# Single changes to a nanobody against Hexamita inflata calmodulin

The target is calmodulin from Hexamita inflata, a member of a family of calcium-sensing proteins.

Target sequence: MGCSPSKVKPVISTAEIDLTQKDIDEMFKQLDVNGDTSISAAEVHSLVTSFGVTVNLKTIQILIYCADKSGDGTIQKKEMKHLVELILNIEKMQEEFSKAVDSDNENDVKIEEFEHMKNKLGWDIEVPKKNLNRIEFQELIMKYIQD

Starting nanobody: DVQLVESGGGLVQAGGSLRVSCAASGRNLFIDTMGWFRQAPGKEREFVAAIRLGSGSTYYADSVKGRFTISRDSAKNTVYLQMNSLKPEDTAVYYCAARNIPRKKNPVLPEYYQYWGQGTQVTVSS

This is the structural model for those sequences.
Amino acid sequence: MGCSPSKVKPVISTAEIDLTQKDIDEMFKQLDVNGDTSISAAEVHSLVTSFGVTVNLKTIQILIYCADKSGDGTIQKKEMKHLVELILNIEKMQEEFSKAVDSDNENDVKIEEFEHMKNKLGWDIEVPKKNLNRIEFQELIMKYIQD
Amino acid sequence: DVQLVESGGGLVQAGGSLRVSCAASGRNLFIDTMGWFRQAPGKEREFVAAIRLGSGSTYYADSVKGRFTISRDSAKNTVYLQMNSLKPEDTAVYYCAARNIPRKKNPVLPEYYQYWGQGTQVTVSS
């Protein structure tokens, strides 16, 4: 519930995320250019980009949906830790994709490599019937995270 | 993108002091950590100091502890390295670096930093 997907277990544990309240306050200060107590979808996109993660608009909307417990379409300070945890896990999932791709300059993960990766990560998802590129991989995983 | 600009380098006598600064600018910017690395001629780039912008936690290489102090201006994305009791072996190009990701990994390794300045020369004469 609230995008804590049982089928796609987090790659990175909360113990690896170093976020104190002072860190969250600094993040909010750096992102909240208008001095509001909340950040917008545009500022969420800025945060994702700062973490080196390339995502489309649909992924930004899913991130906000998952982190926004108040349901007002914005992210408040109390929701920031959960948002950061989601973003860092997407970053780590992309890293696992990169490890699974054949080292000989391949851009796609093969079906058997995907199956090996999902079993290693403890993911309870269907193996796709085709090789996946990075975008297709992200969309598949976000579908399971959303529900 | 983040742009880092160092300033304040120069020539100083051994035992003297120097303050270098690094200003970060750019759109869509979040910076978790800013730090300093240095590279002397013929040597590998080495860690000097770092500061976490949120918590204020600082880290120092053993070779500079007690002599160098890293600090930040909370109103600006600017960090300072105050270098006291300078020695000829402190002569190097000093590079500012920035890391965006809030992980527990110790900030001493250059590969953890996504953005780098062009460097500023510090020369300590005997």

The site is mostly helical. It combines hydrophobic target residues (L19, M27, L47, F51, L88) with acidic ones (D18, D23, E26, E91) and the polar Q30, S46 and S50. Numbering runs sequentially along each chain, without an antibody numbering scheme.

All structures and binding outcomes here are computed predictions, not measurements. Each variant is a single change to the current lead, initially the starting nanobody, and is compared with it.

## F30G

Binder F30, in CDR1, packs against target M27, Q30, L47 and F51, and its backbone hydrogen-bonds to S50. F30G loosens the predicted hold on the target and is dropped. The variant has no reliable pose, probably because glycine leaves this largely hydrophobic patch uncovered.

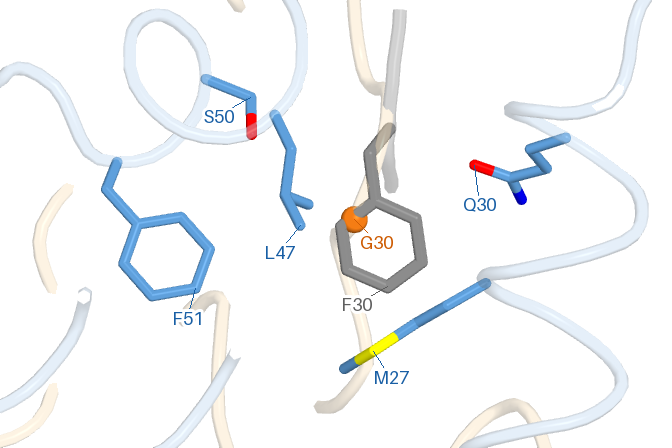
F30G beside target M27, Q30, L47, S50 and F51, with the old side chain gray, the new one orange and target residues blue. Each close-up shows one of several predicted models, with close polar atoms joined by dashes; only those that persist from model to model count as bonds in the text.

## I101N

Binder I101, in CDR3, rests against target F51. In the I101N variant, predicted recognition is poorer, so isoleucine stays. No convincing complex emerges, and a polar amide is likely a poor partner for the aromatic ring.

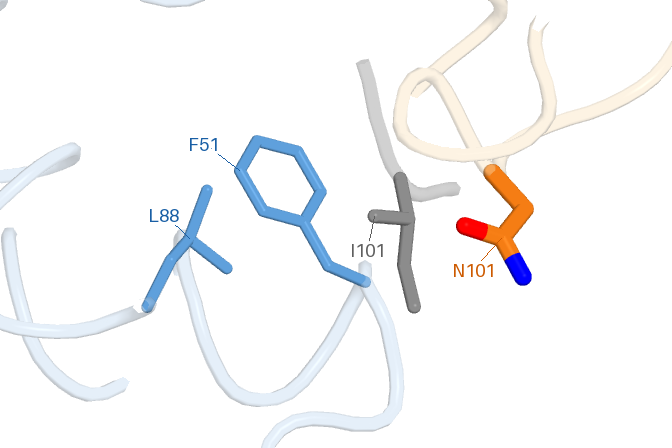
I101N with target F51 and L88.

## N28I

Next is N28I, at a CDR1 residue that only grazes target S46 and S50. It is predicted to hurt binding and is set aside. The placement becomes uncertain, which such faint contacts hardly explain, though asparagine may help shape the loop.

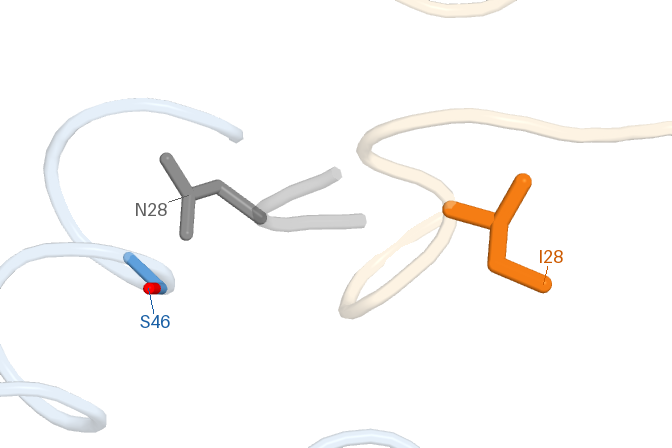
N28I laid onto the earlier design's pose, near target S46.

## G54A

Binder G54, in CDR2, lies at the edge of contact with target K22, D23 and E26. With G54A, predicted affinity is lost, and glycine is retained. No dependable pose is found, suggesting that the loop needs glycine's flexibility or small size.

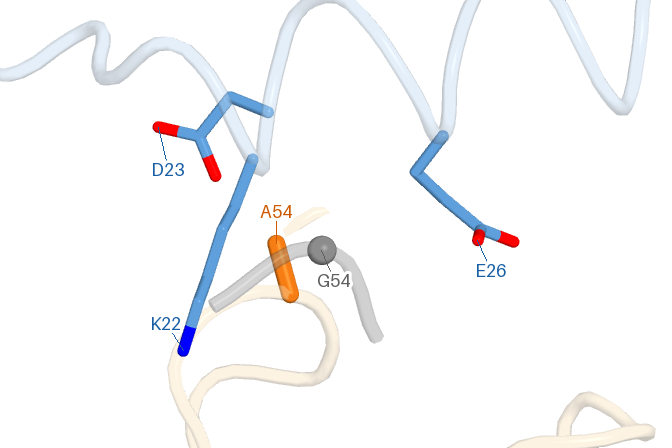
G54A with target K22, D23 and E26.

## I31Y

Binder I31, in CDR1, hydrogen-bonds to target Q30 through its backbone. Mutant I31Y shows diminished predicted binding and is discarded. Its pose is unresolved, and since tyrosine could make the same backbone bond, the contacts offer no explanation.

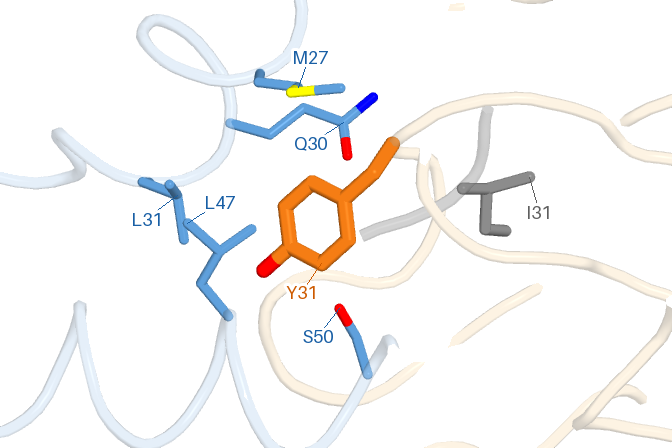
I31Y with target M27, Q30, L31, L47 and S50.

## F30E

F30E puts a carboxylate in place of the binder ring that lies against target M27, Q30, L47 and F51. The modelled hold is looser, and the lead stands. As with glycine, the docking is uncertain. Both results suggest a need for hydrophobic bulk, and burying a charge probably adds a cost.

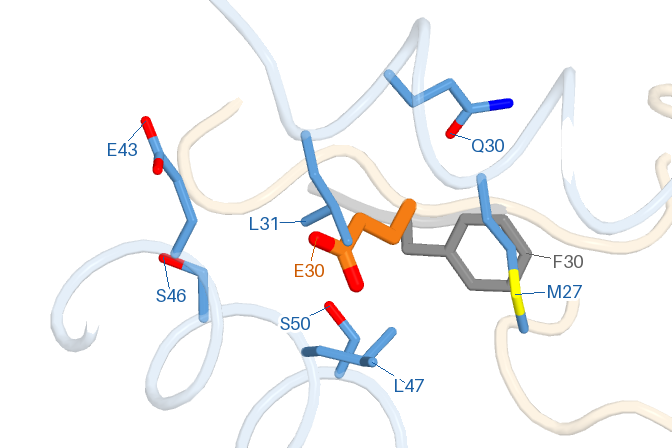
F30E laid onto the earlier design's pose, among target M27, Q30, L31, L47 and S50.

## I31L

I31L exchanges the binder residue whose backbone bonds to target Q30 for its isomer. Predicted recognition is poorer, so the change is not kept. The binder finds no settled position, and the contacts do not show why so conservative a swap matters.

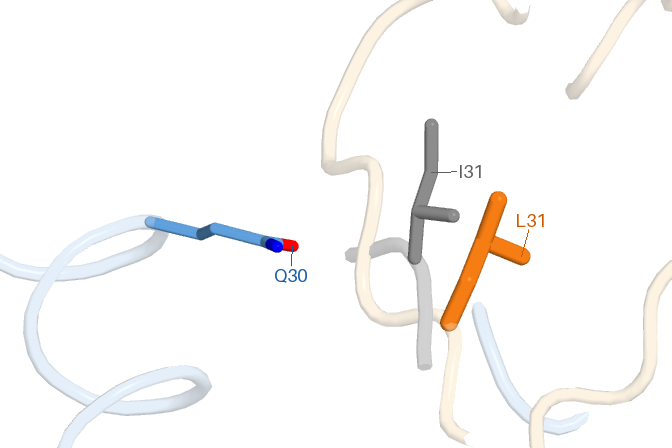
I31L with target Q30.

## D32N

Consider D32N, in CDR1, where binder D32 sits close to the like-charged target D23. It is predicted to help binding and becomes the current lead. N32 hydrogen-bonds to D23, while binder S55 loses its backbone bond to D23 and binder N100 its packing against S50. The neutral amide probably relieves repulsion while supplying a donor of nearly the same shape.

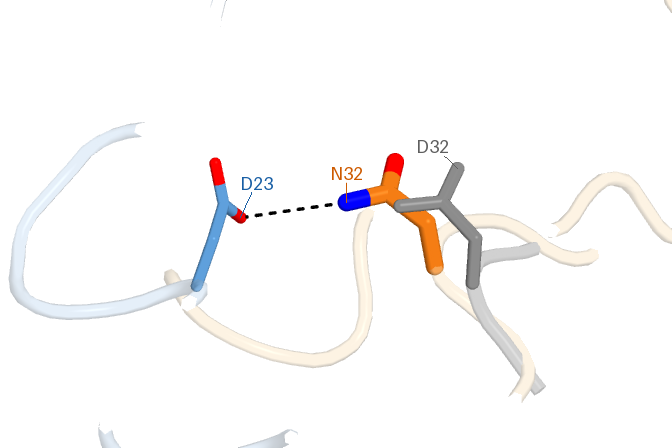
D32N with target D23.

## I31Q

I31Q places a flexible amide where the binder backbone bonds to target Q30. Predicted affinity is about unchanged, and the lead keeps I31.

Q31 makes no steady contact, and the pose shifts. Binder L29 now packs against target L31, and binder F30 against L19 and D23. Binder R52 loses its bond to the D18 backbone and its salt bridge to D23, and binder L53 leaves E26. These gains and losses may cancel, but why glutamine is tolerated when leucine and tyrosine are not remains unclear.

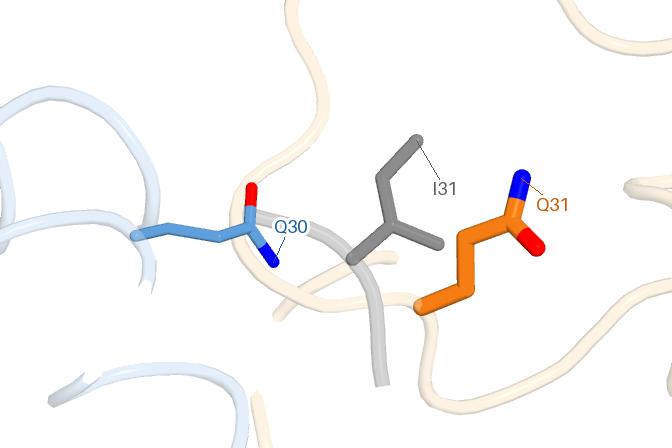
I31Q with target Q30.

## K104I

Binder K104, in CDR3, forms a backbone-to-backbone hydrogen bond with target E16. Mutant K104I has greatly diminished predicted binding and is rejected. No trustworthy pose remains. The bond itself needs no lysine, but a positive, flexible side chain plausibly suits the acidic loop around E16 and D18 better than a branched hydrocarbon.

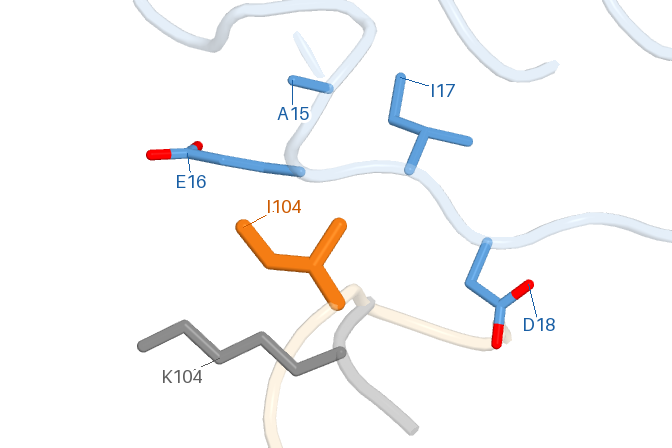
K104I laid onto the earlier design's pose, beside target A15, E16, I17 and D18.

## L29H

Binder L29, in CDR1, only brushes target Q30. L29H tightens the predicted hold and joins D32N in the current lead. H29 packs against target T49 and S50, whose hydroxyl-bearing surface may suit a polar ring better than leucine.

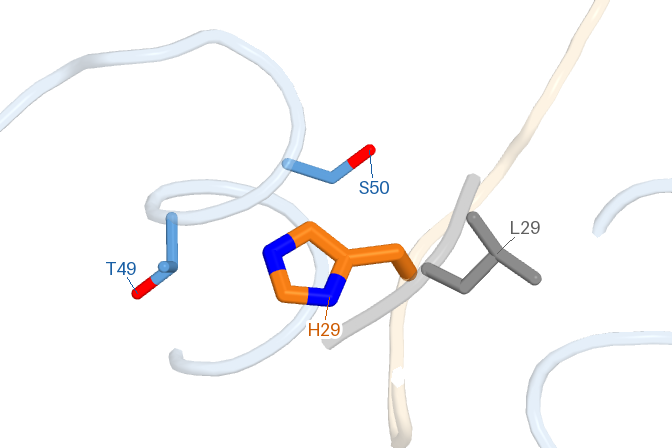
L29H with target T49 and S50.

## R52V

Binder R52, in CDR2, forms salt bridges with target D18 and D23 and hydrogen-bonds to the D18 backbone. In the R52V variant, predicted recognition is far poorer, so arginine stays. V52 makes only faint contact with D23, and a new salt bridge from binder R103 to target E95 does not compensate. The acidic pair appears to need a long, positively charged partner.

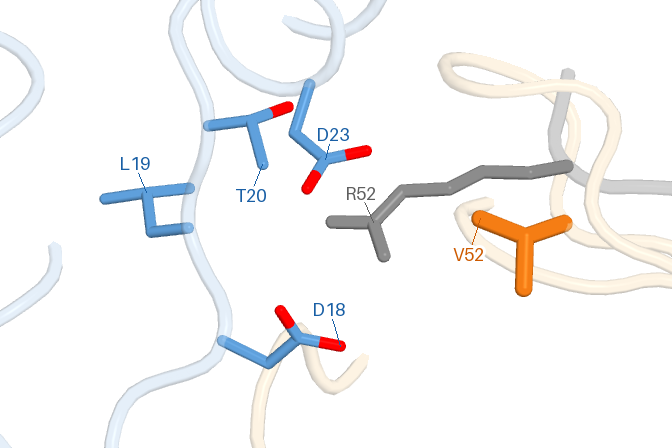
R52V with target D18, L19, T20 and D23.

## N28T

Now take N28T, with binder N28 packing against target S46 in the current lead. It is predicted to hurt binding severely and is dropped. The complex is poorly defined. Threonine and isoleucine both branch at the beta carbon, which may disfavor a loop shape that asparagine allows.

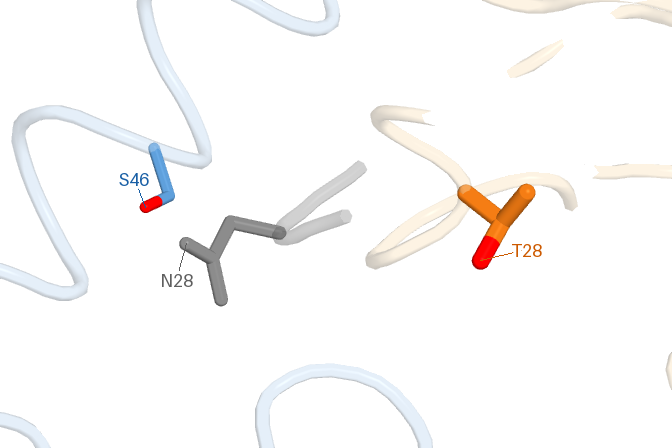
N28T laid onto the earlier design's pose, near target S46.

## N100S

Binder N100, in CDR3, hydrogen-bonds to the backbone of target S50. With N100S, predicted affinity is gained, and the change is carried forward with D32N/L29H. S100 keeps the bond and packs against S50 and F51. Binder I101 gains packing with target E91, and binder R103 with L88 and E91. The shorter side chain may let CDR3 settle closer.

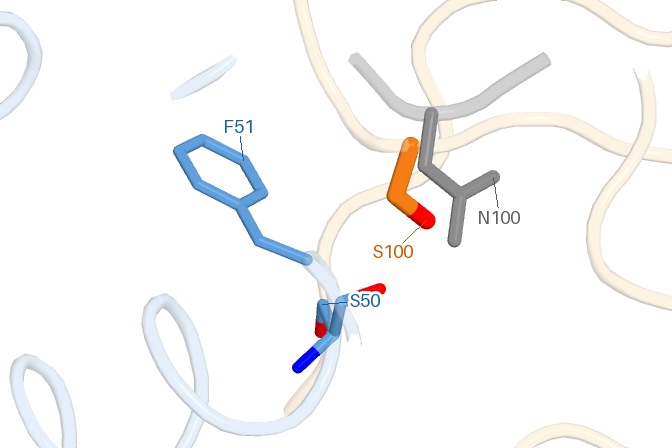
N100S with target S50 and F51.

## G54Y

G54Y adds a large ring where the binder scarcely meets target K22, D23 and E26. Predicted binding is sharply diminished, and the lead is unchanged.

Y54 packs against D23 and E26. Binder F30 gains packing with S50 but loses its backbone bond to it and its contact with E26, and binder N28 loses its backbone bond to S46. Taken with G54A, this suggests that the loop accommodates a side chain here poorly, even one that makes new contacts.

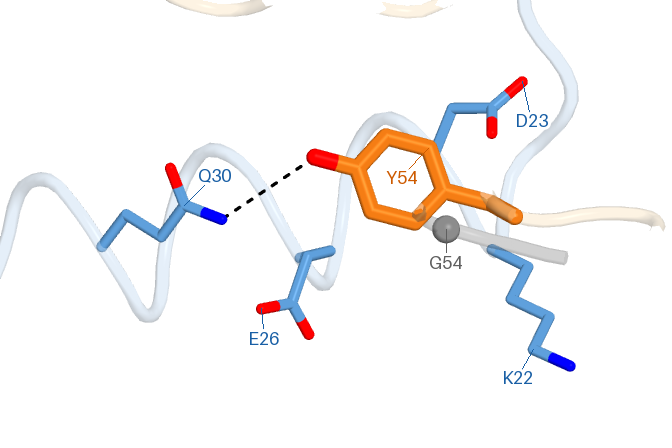
G54Y with target K22, D23, E26 and Q30.

## P102F

Binder P102, in CDR3, packs against target L19, F51 and L88 and shares a backbone-to-backbone hydrogen bond with D18. P102F loosens the predicted hold and is not adopted.

F102 keeps these contacts and adds D23 and M27, but the pose shifts. Binder N28 and F30 undergo the same contact changes as with G54Y, including the loss of their backbone bonds. The larger ring may displace CDR1, and proline's rigidity is gone too.

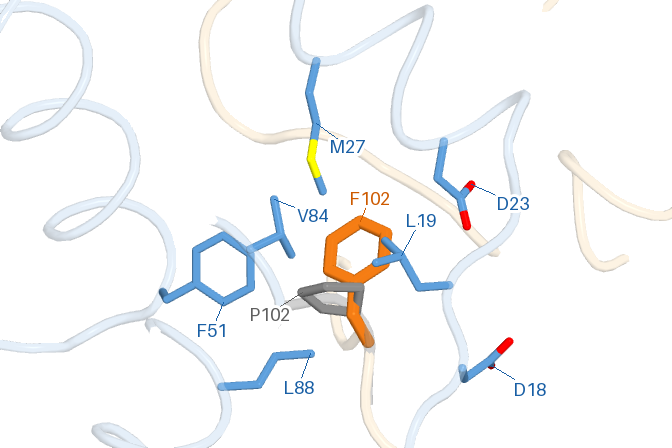
P102F with target D18, L19, D23, M27, F51 and L88.

## Y115Q

Binder Y115, in CDR3, hydrogen-bonds to the backbone of target S50. In the Y115Q variant, predicted recognition is essentially intact, and the lead keeps tyrosine. Q115 has no consistent contact, and binder Q114 loses its bonds to the S50 and F51 backbones, while binder H29 picks up packing with S50. These bonds appear dispensable, or are offset by that packing.

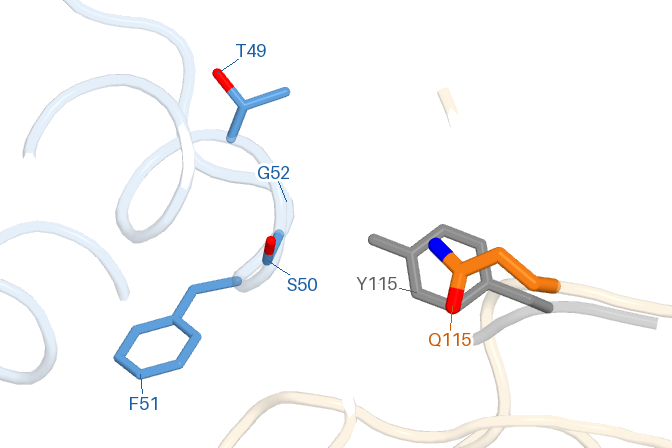
Y115Q with target T49, S50, F51 and G52.

## P102A

Consider P102A, which trims the binder ring lying against target L19, F51 and L88. It is predicted to hurt binding badly and is discarded. No credible pose is obtained. With larger and smaller replacements both worse, proline probably supplies a combination of fit and backbone restraint.

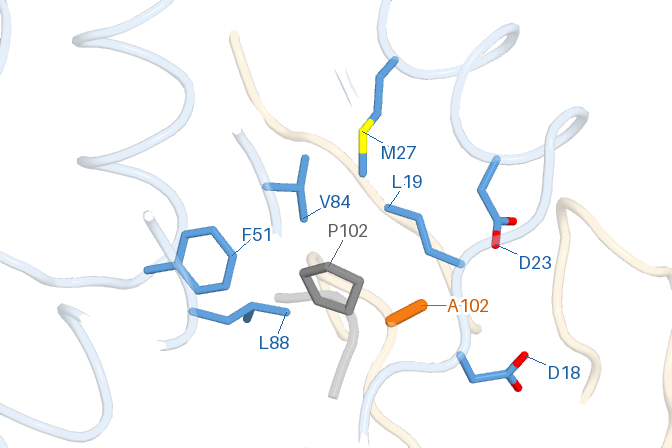
P102A with target D18, L19, M27, F51 and L88.

## The resulting design

The best design is L29H/D32N/N100S, with a confidently modelled interface and far better predicted binding than the start.

Final nanobody: DVQLVESGGGLVQAGGSLRVSCAASGRNHFINTMGWFRQAPGKEREFVAAIRLGSGSTYYADSVKGRFTISRDSAKNTVYLQMNSLKPEDTAVYYCAARSIPRKKNPVLPEYYQYWGQGTQVTVSS

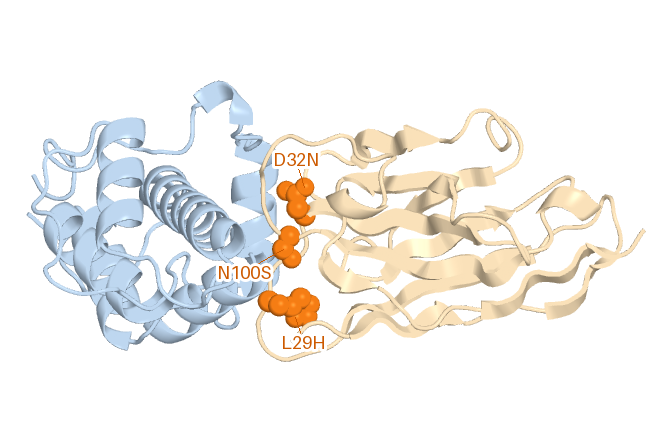
The whole final complex, with the target pale blue, the binder pale orange and side chains that differ from the start as orange spheres.

## What this target wants from a binder

The predictions favor hydrophobic side chains around target F51. Binder F30 covers M27, L47 and F51, I101 lies against F51 and L88, and P102 fits among L19, F51 and L88. Beside them, a small serine at binder position 100 suits the S50 backbone.

Near the target's acidic residues, the predictions favor positive or neutral groups: binder R52 bridging D18 and D23, K104 along E16 to D18, and asparagine over aspartate at position 32. Binder R103 and framework R72 also form salt bridges, though neither is varied here. Histidine is preferred to leucine at binder position 29. Neither H29 nor N32 retains a steady contact in the final model, so their benefit may be partly indirect.

The predictions argue against stripping or charging binder F30, making position 101 polar, replacing R52 or K104 with hydrophobic residues, beta-branching at 28, adding a side chain at 54 and exchanging P102. Binder positions 31 and 115 accept glutamine without gain, though 31 fares worse with leucine or tyrosine. Extra contacts at one position are not enough when they cost predicted contacts elsewhere.